# Designing a nanobody against a putative XRE-type DNA-binding protein

The target is a putative XRE-type DNA-binding protein from Pseudomonadota.

Target sequence: MTHDMTEFEAGSGNVYADLGDPDADTMLRKAHIAMAIEDRIQARGLTQRAAAALTGIPQPRLSALRNGRFRGISETRMLDALRALGSDVEVIVHPPRNEEGPGRMTVTFAAE

Starting nanobody, numbered straight along the chain: EVQLVESGGGLVQAGGSLRLSCVASGIRFGLFPMAWYRQPPGNERDWVATIAFEGKKYADSVKGRFTVSRDNAKNTLYLQMNSLEPEDTATYYCWDQLRKIWGQGTLVTVSS

Predicted structure:
């Protein structure tokens, strides 16, 4: 059994916030999506050329995503790439909270 | 599957240096966020350093003495530890933040 380590966060739980990124929440969502794209490319054994053809994302841009450079690509385009790689994408909007301020936005990957 | 294996720990005198390595298997590293944590004997696991595409950040207690880096060709994350103090004694772990995977740890003991 792998030990489940509940960690005490030294930062905010968002590495981009810890690094001072003004768009930290968006960057964290994009990081998870970019990782999922790369994992699916690898699991299917796709070349960069084949992945570019399938997703419609040019090879240089796919290389940039793999290297953590995704500020210039929209979340929608990245989610479309996941769809091209075979994932269903569902958007669930919860009822308004009983709290002041804007709601939170996160991305969650279903367990396999 | 994906595993992280730390190495390079050992016994060193105060003022000495060690270089820790964390090798990923099962996938190649991208420049997705990675971190080093440490757990002193009988204490909670503390954050040490984080590296992402946008940069690096260090805990105040190690700033100026420790350097985090990585070599994507070798699929390896590094922690260079200089000017070691007895308070640096701990088991050191690498952490893949997005996949939520810990390494097994490597023990560093700094004697006075």

Every structure and every binding outcome below is a computational prediction; no experimental measurements were used.

## Where CDR1 and CDR2 meet the target

Round 1 tried P33F + K56T on the starting design. Binding to the target dropped, per the model, so the template stayed as it was. In the template, P33 in CDR1 sat against the target's V15 and Y16, while K56 in CDR2 made only light contact with L19. The variant could not be placed reliably, so its new contacts are unknown. Phenylalanine is much larger than proline and may have been too bulky beside V15 and Y16, though K56T changed at the same time.

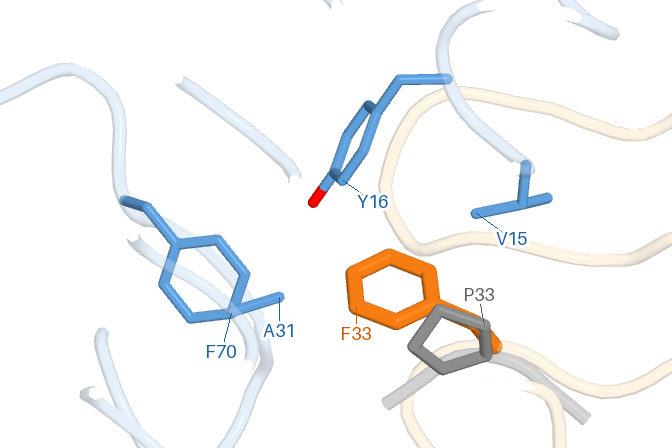
P33F beside the target's V15, Y16, A31 and F70, with the old side chain in gray, the new one in orange and the target's residues in blue. Throughout, dashed lines are the polar contacts of just the one model drawn; a bond that most other predictions lack is treated as absent in the text.

Round 2 combined E54K + G55R, both in CDR2. The pair seemed to do nothing to predicted binding, and the template was kept. The binder's E54 had touched Y16 and M27 and formed a salt bridge with the target's R71, despite lying near the equally negative D21. K54 found no lasting partner. R55 formed a salt bridge with D21 but came close to the positive R71, and F53 lost its contact with G68. One attraction and one repulsion had each been traded for another, which may be why the result came out level.

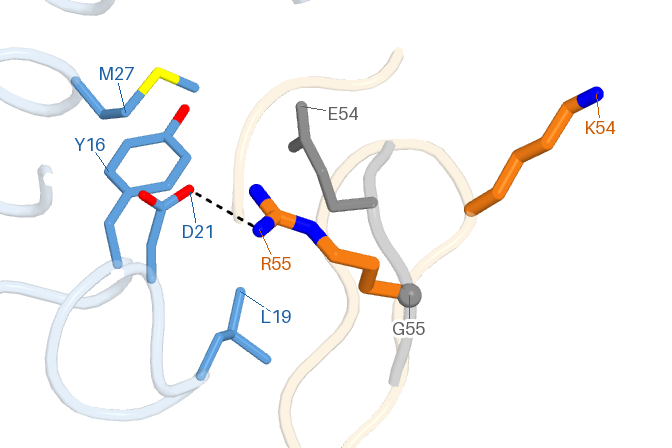
E54K and G55R near the target's Y16, L19, D21 and M27, with the old binder laid onto the new pose.

Round 3 tried L31T + E54W. As a variant of the template, this was predicted to be a far weaker binder, and it was not carried forward. L31 in CDR1 had rested against the target's N67, and E54 had its salt bridge with R71. The model gave no dependable position for either new side chain. Tryptophan carries no charge, so it could not have replaced that salt bridge, but the pair does not show which substitution did the damage.

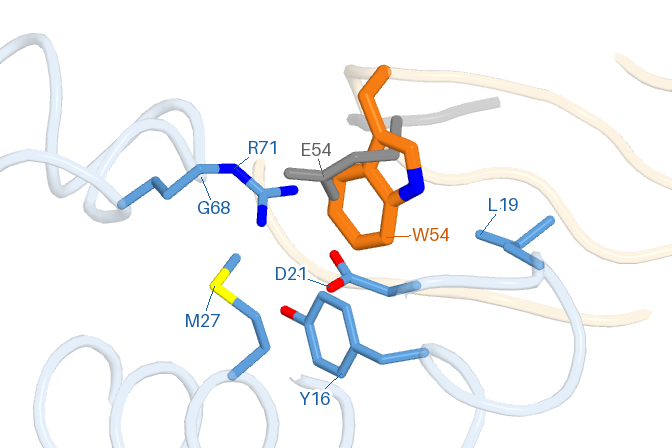
E54W near the target's Y16, L19, D21, M27, G68 and R71.

## R28, F32 and the CDR3 side chains

Round 4 paired R28S in CDR1 with R99K in CDR3. Predicted affinity for the target was spared, and the template did not change. R28 had sat near the target's R66, positive beside positive; S28 brushed E38, Q42 and R66 instead. K99 kept both of R99's interactions, the contact with M35 and the salt bridge with D39. The pose shifted somewhat, and the binder's W102 gained contact with F8. Lysine and arginine share a positive charge, which probably explains why the link to D39 survived.

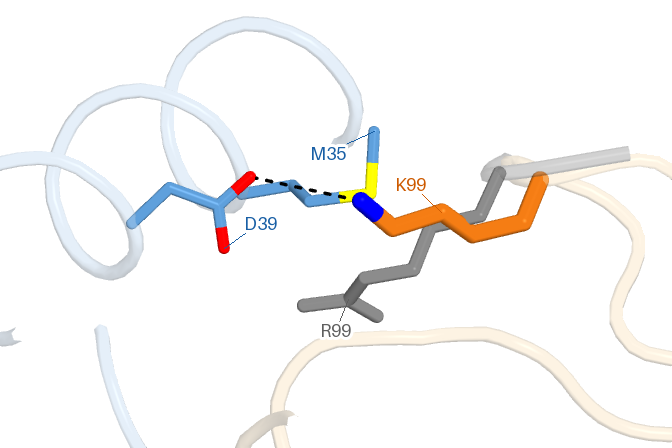
R99K facing the target's M35 and D39.

Round 5 tried F32I + W95Y, one substitution in CDR1 and one in CDR3. The expected consequence was strengthened binding, and both were carried forward into a new template. F32 had touched the target's A34, M35 and F70, whereas I32 held on to M35 alone. Neither W95 nor Y95 made a lasting contact with the target. The pose shifted, bringing R28 against E38 and L31 against A34 and M35, while L31 let go of N67, T50 of V15 and E54 of Y16. The smaller isoleucine may have let CDR1 settle differently, but credit has to be shared with W95Y.

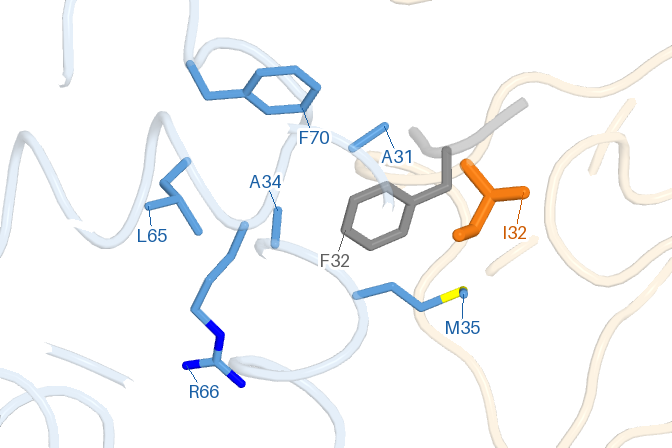
F32I among the target's A31, A34, M35, L65, R66 and F70.

## L98 and the small residues of CDR2

Round 6 put Y95N + L98W into CDR3. This should make binding much weaker, according to the prediction, and the template stayed. L98 lay against the target's A31, H32 and M35. W98 kept all three and added L28, while L31 reached R66 and W47 reached F8. In exchange, Q97 lost V15 and R99 lost M35. Position 95 had no lasting target contact before or after. The much larger tryptophan may have pushed its CDR3 neighbours out of place.

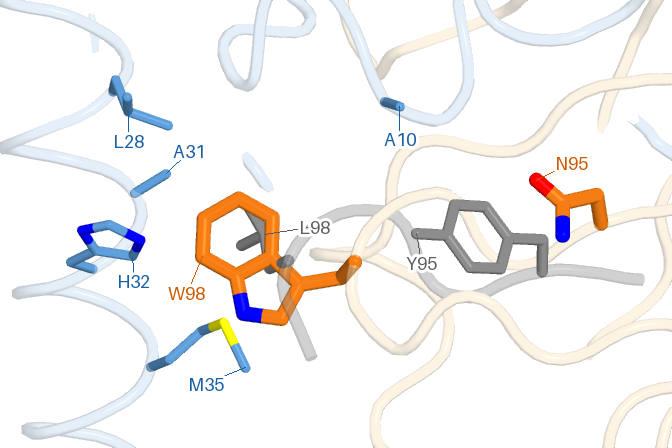
L98W and Y95N near the target's A10, L28, A31, H32 and M35.

Round 7 tried G26R + G55A. Binding held steady, per the model, and the template was retained. Neither G26 nor R26, in CDR1, made a lasting contact with the target. G55 had lightly met L19, and A55 did the same. Elsewhere, F53 lost G68 and E54 lost its salt bridge with R71, with no visible cost to the prediction. Alanine is only slightly larger than glycine, which fits the quiet result at position 55.

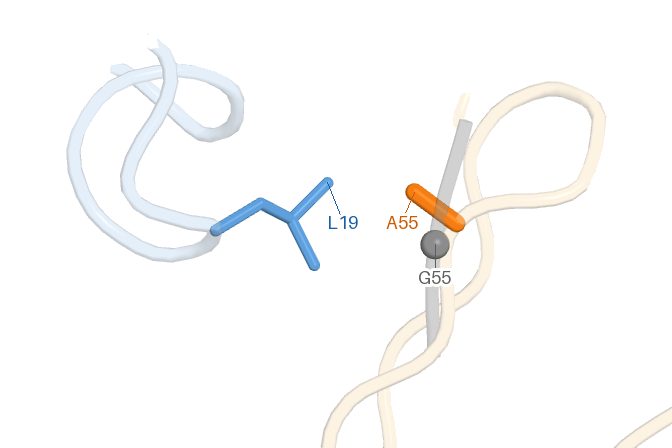
G55A near the target's L19.

Round 8 joined A52W in CDR2 with L98Y in CDR3. The predicted effect was a severe loss of affinity for the target, and neither was kept. A52 had grazed L19, and L98 had held A31, H32 and M35. No trustworthy arrangement emerged for the variant, so its contacts cannot be compared. Both new side chains are bulkier than the ones they replaced, and crowding is a plausible reason.

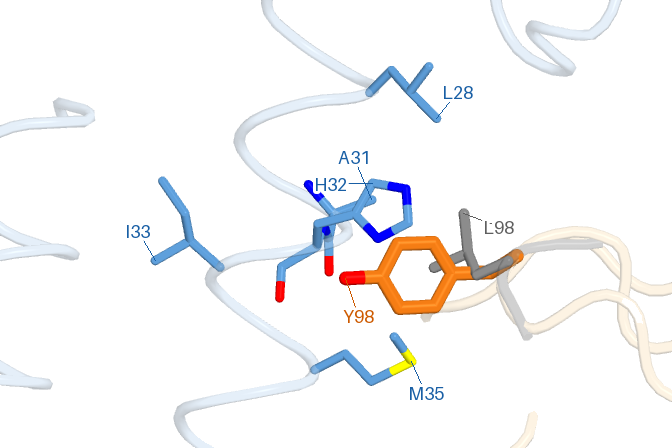
L98Y near the target's L28, A31, H32, I33 and M35, with the variant laid onto the earlier design's pose.

Round 9 tried G55Y + L98F. As a variant of the template, it was predicted to be a weaker binder, and it was set aside. On paper it gained contacts: Y55 met L19 and hydrogen-bonded to the target's D21 and R71, F98 kept L98's three partners and added L28, L31 reached R66, and R45 reached F8. The contacts do not explain the loss, and they are a reminder that a busier interface is not always a better one.

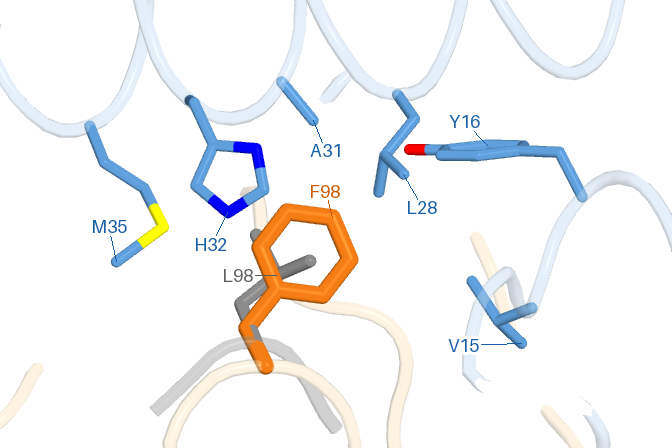
L98F near the target's V15, Y16, L28, A31, H32 and M35.

## CDR1 and CDR2 between G68 and D18

Round 10 placed two prolines, L31P + F53P. The change seemed to hurt predicted binding, and the template remained. By now L31 was resting against the target's A34, M35 and F70; P31 only skimmed R66 and G68. F53 in CDR2 had covered G68 and R69, and P53 kept just G68. R28 also lost E38 and R66. Proline is smaller than leucine or phenylalanine, so each position probably had less hydrophobic surface to offer.

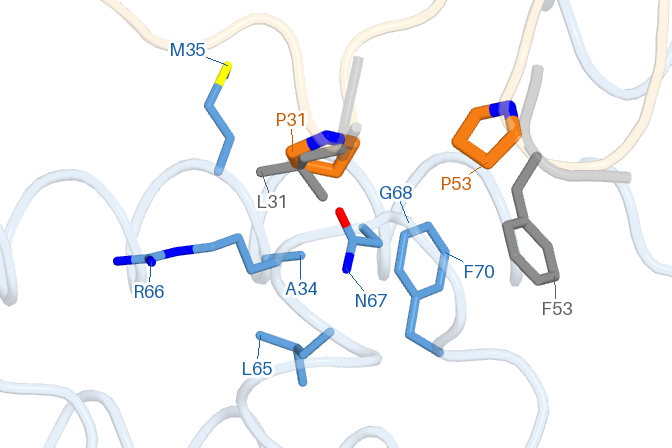
L31P and F53P near the target's A34, M35, L65, R66, N67, G68 and F70.

Round 11 tried P33V + A52P. The expected consequence was weakened binding, and the template was unchanged. P33 had touched both V15 and Y16, while V33 kept only V15. At position 52, a light contact with L19 disappeared. The pose shifted: F29 gained E38 and R66 and I32 gained F70, but R28 moved away from E38 and R66. The lost contact with Y16 may have contributed, though A52P could have too.

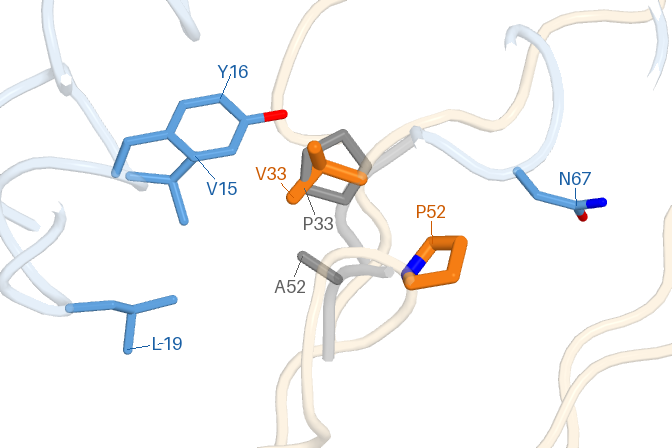
P33V and A52P near the target's V15, Y16, L19 and N67.

Round 12 tried G55D + K57S in CDR2. Binding to the target dropped, per the model, and the template stayed. The side chain of K57 had hydrogen-bonded to the backbone of the target's D18; S57 merely grazed D18 and L19. D55 rested against L19. L31 exchanged F70 for R66, and E54 lost its salt bridge with R71. Serine is shorter than lysine and uncharged, so it was probably a poor stand-in beside the negative D18.

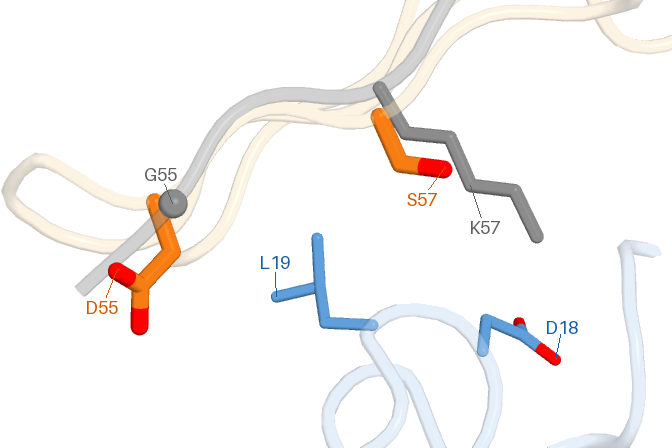
K57S and G55D near the target's D18 and L19.

Round 13 tried R28K + K57H. Predicted affinity was badly compromised, and the template was kept. R28 had lain against the target's E38 and R66; K28 kept only the unfavorable closeness to R66. H57 moved onto L19 and gave up the hydrogen bond to D18's backbone, and L31 lost F70. Histidine is usually neutral, so much of the attraction to D18 may have gone with the lysine, but the share owed to R28K cannot be separated.

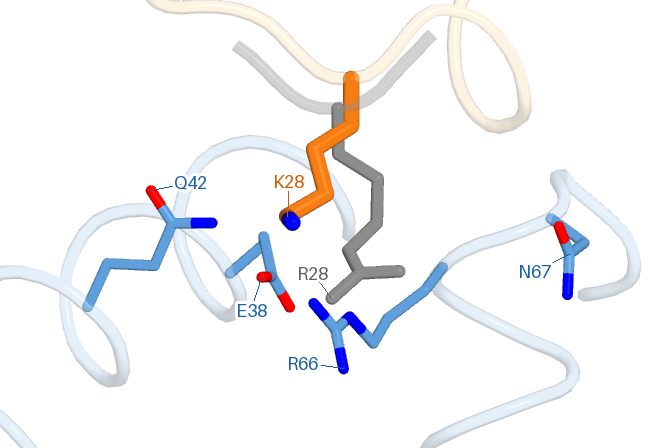
R28K near the target's E38, Q42, R66 and N67.

## L98, R99 and G30

Round 14 tried L98G + R99Q. Adding the pair should make binding much weaker, the model suggested, and the template held. L98 had covered A31, H32 and M35, while R99 had touched M35 and formed the salt bridge with D39. The variant had no dependable pose. Glycine has no side chain to cover those residues and glutamine has no charge to offer D39, so both interactions were probably lost.

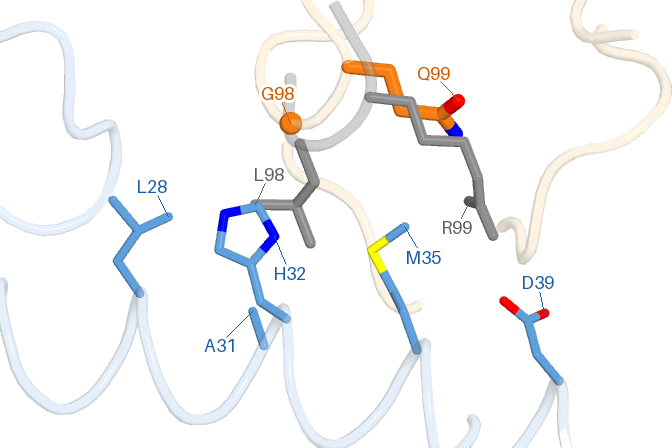
L98G and R99Q near the target's L28, A31, H32, M35 and D39.

Round 15 tried G30D + L98N. As a variant of the template, it was a far weaker binder in the predictions, and it went no further. G30 in CDR1 had lightly touched R66, N67 and G68, and L98 held its usual three partners. Once more, the model could not settle on a position. Asparagine is polar, which suits the hydrophobic A31 and M35 poorly, although G30D may have played a part.

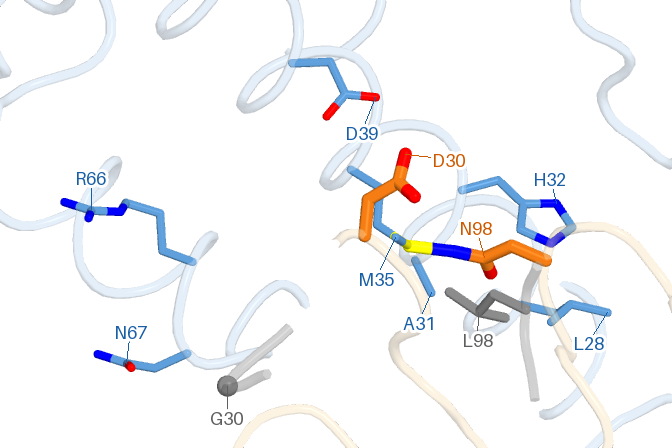
L98N and G30D near the target's L28, A31, H32, M35, D39, R66 and N67.

## CDR1 from F29 to P33

Round 16 tried F29Y + P33I. The change seemed to help predicted binding, and both substitutions entered the template. F29 had no lasting target contact, whereas Y29 lay against E38 and R66. I33 kept both of P33's partners, V15 and Y16. In a shifted pose, G26 gained a backbone hydrogen bond to Q42, I27 touched Q42, and the backbones of G30 and the target's R66 hydrogen-bonded. R28 lost E38 and R66, and L31 lost A34. Isoleucine offers more hydrophobic surface than proline, which may suit V15, but F29Y shares the credit.

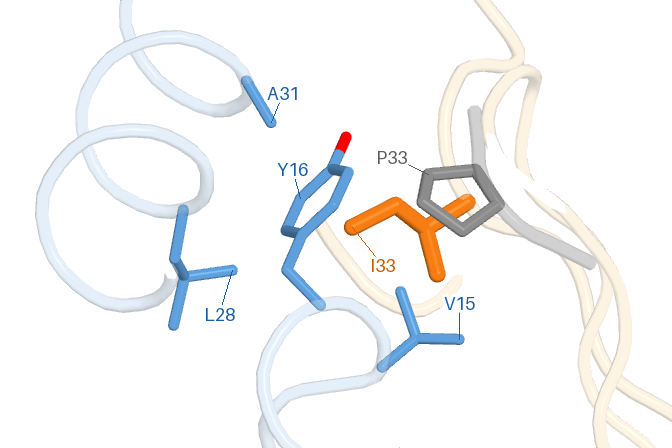
P33I near the target's V15, Y16, L28 and A31.

Round 17 tried L31F + K56T. Binding to the target rose, per the model, and the pair was carried forward. L31 had lost its steady contacts after the previous shift; F31 lightly met R66, N67 and G68. T56 grazed L19 just as K56 had. A52 gained Y16, but G26 lost its hydrogen bond to Q42 and Y29 lost E38 and R66. These modest gains and losses do not clearly explain the improvement, nor do they say which substitution earned it.

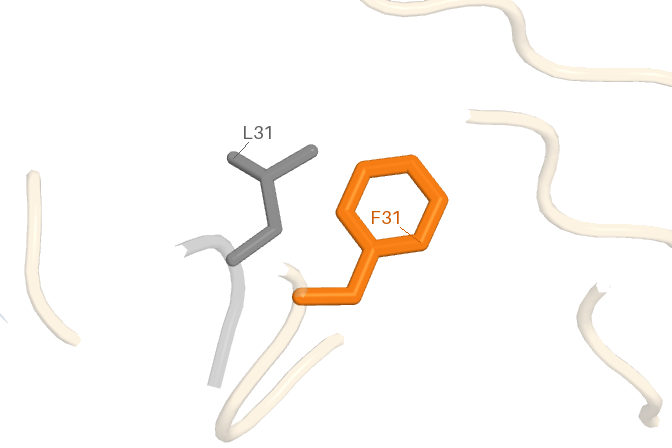
L31F in CDR1, with no target residue close enough to be drawn.

Round 18 tried F31Y + G55R. The expected consequence was severely weakened binding, and the template stayed. Y31 had no lasting contact. R55 touched L19 and formed a salt bridge with D21, but again sat near the positive R71. In the shifted pose F53 gained N67 and F70, and K57 regained its hydrogen bond to D18's backbone. Against that, R28 lost a backbone hydrogen bond to Q42, and I32 lost A31 and A34. That loss of hydrophobic contact may have outweighed the gains.

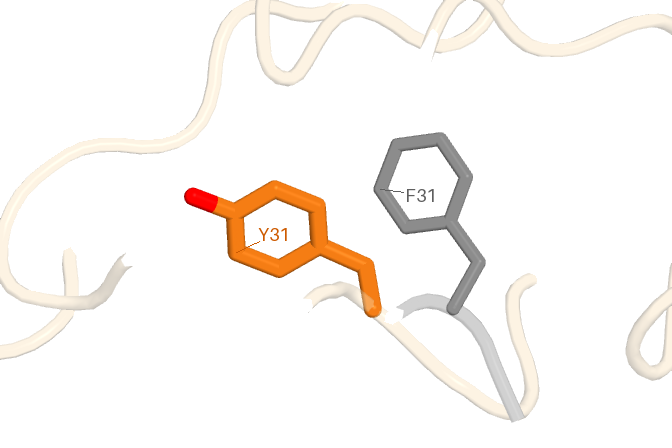
F31Y in CDR1, with no target residue close enough to be drawn.

## The resulting interface

The best design overall was the template from round 17, predicted to bind far better than the start. It carries F29Y, L31F, F32I, P33I, K56T and W95Y, and its modelled interface is a confident one.

Final nanobody: EVQLVESGGGLVQAGGSLRLSCVASGIRYGFIIMAWYRQPPGNERDWVATIAFEGTKYADSVKGRFTVSRDNAKNTLYLQMNSLEPEDTATYYCYDQLRKIWGQGTLVTVSS

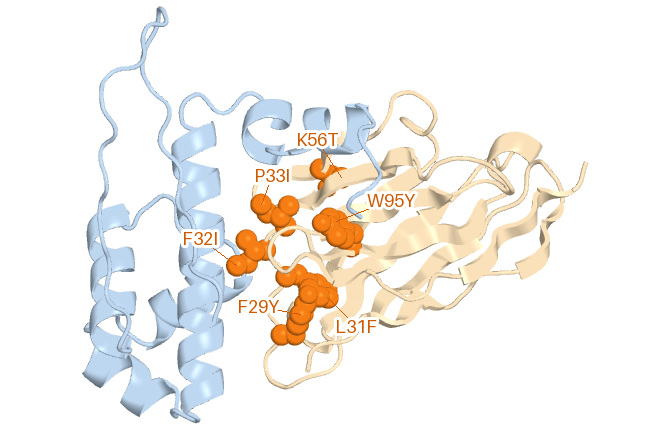
The whole final complex, with the target in pale blue, the binder in pale orange and the side chains that differ from the start as orange spheres.

## What this target wants from a binder

The predictions favor a compact hydrophobic center. At position 98 they favor leucine against the target's A31, H32 and M35: tryptophan, tyrosine, phenylalanine, glycine and asparagine all lost, though always with a partner substitution. At 33, beside V15 and Y16, isoleucine fared better than proline, while phenylalanine and valine did worse. Isoleucine at 32 also did well, and in the final model it reaches A31, A34, M35, G68 and F70. Each of those gains was shared with a second substitution.

Around this center, charge matters. A positive residue at 99 suits D39: lysine matched arginine, while glutamine failed alongside L98G. Lysine at 57 looks worth keeping near D18, since serine and histidine both lost. The salt bridge between E54 and R71 appears less decisive, because two level rounds went without it.

Position 55 seems best left small. Alanine was neutral, tyrosine and aspartate came with losses, and arginine was neutral once and part of a large loss once. Bulk or proline at 52, and proline at 53, also appeared only in losing pairs. Position 31 is sensitive: phenylalanine was in a winning pair, while threonine, proline and tyrosine were in losing ones, and the contacts do not fully say why. R28 remains unclear, with serine neutral and lysine in a heavy loss.

Above all, the predictions favor fit over contact count. Larger side chains at 98 gained neighbours on the target and still lost ground.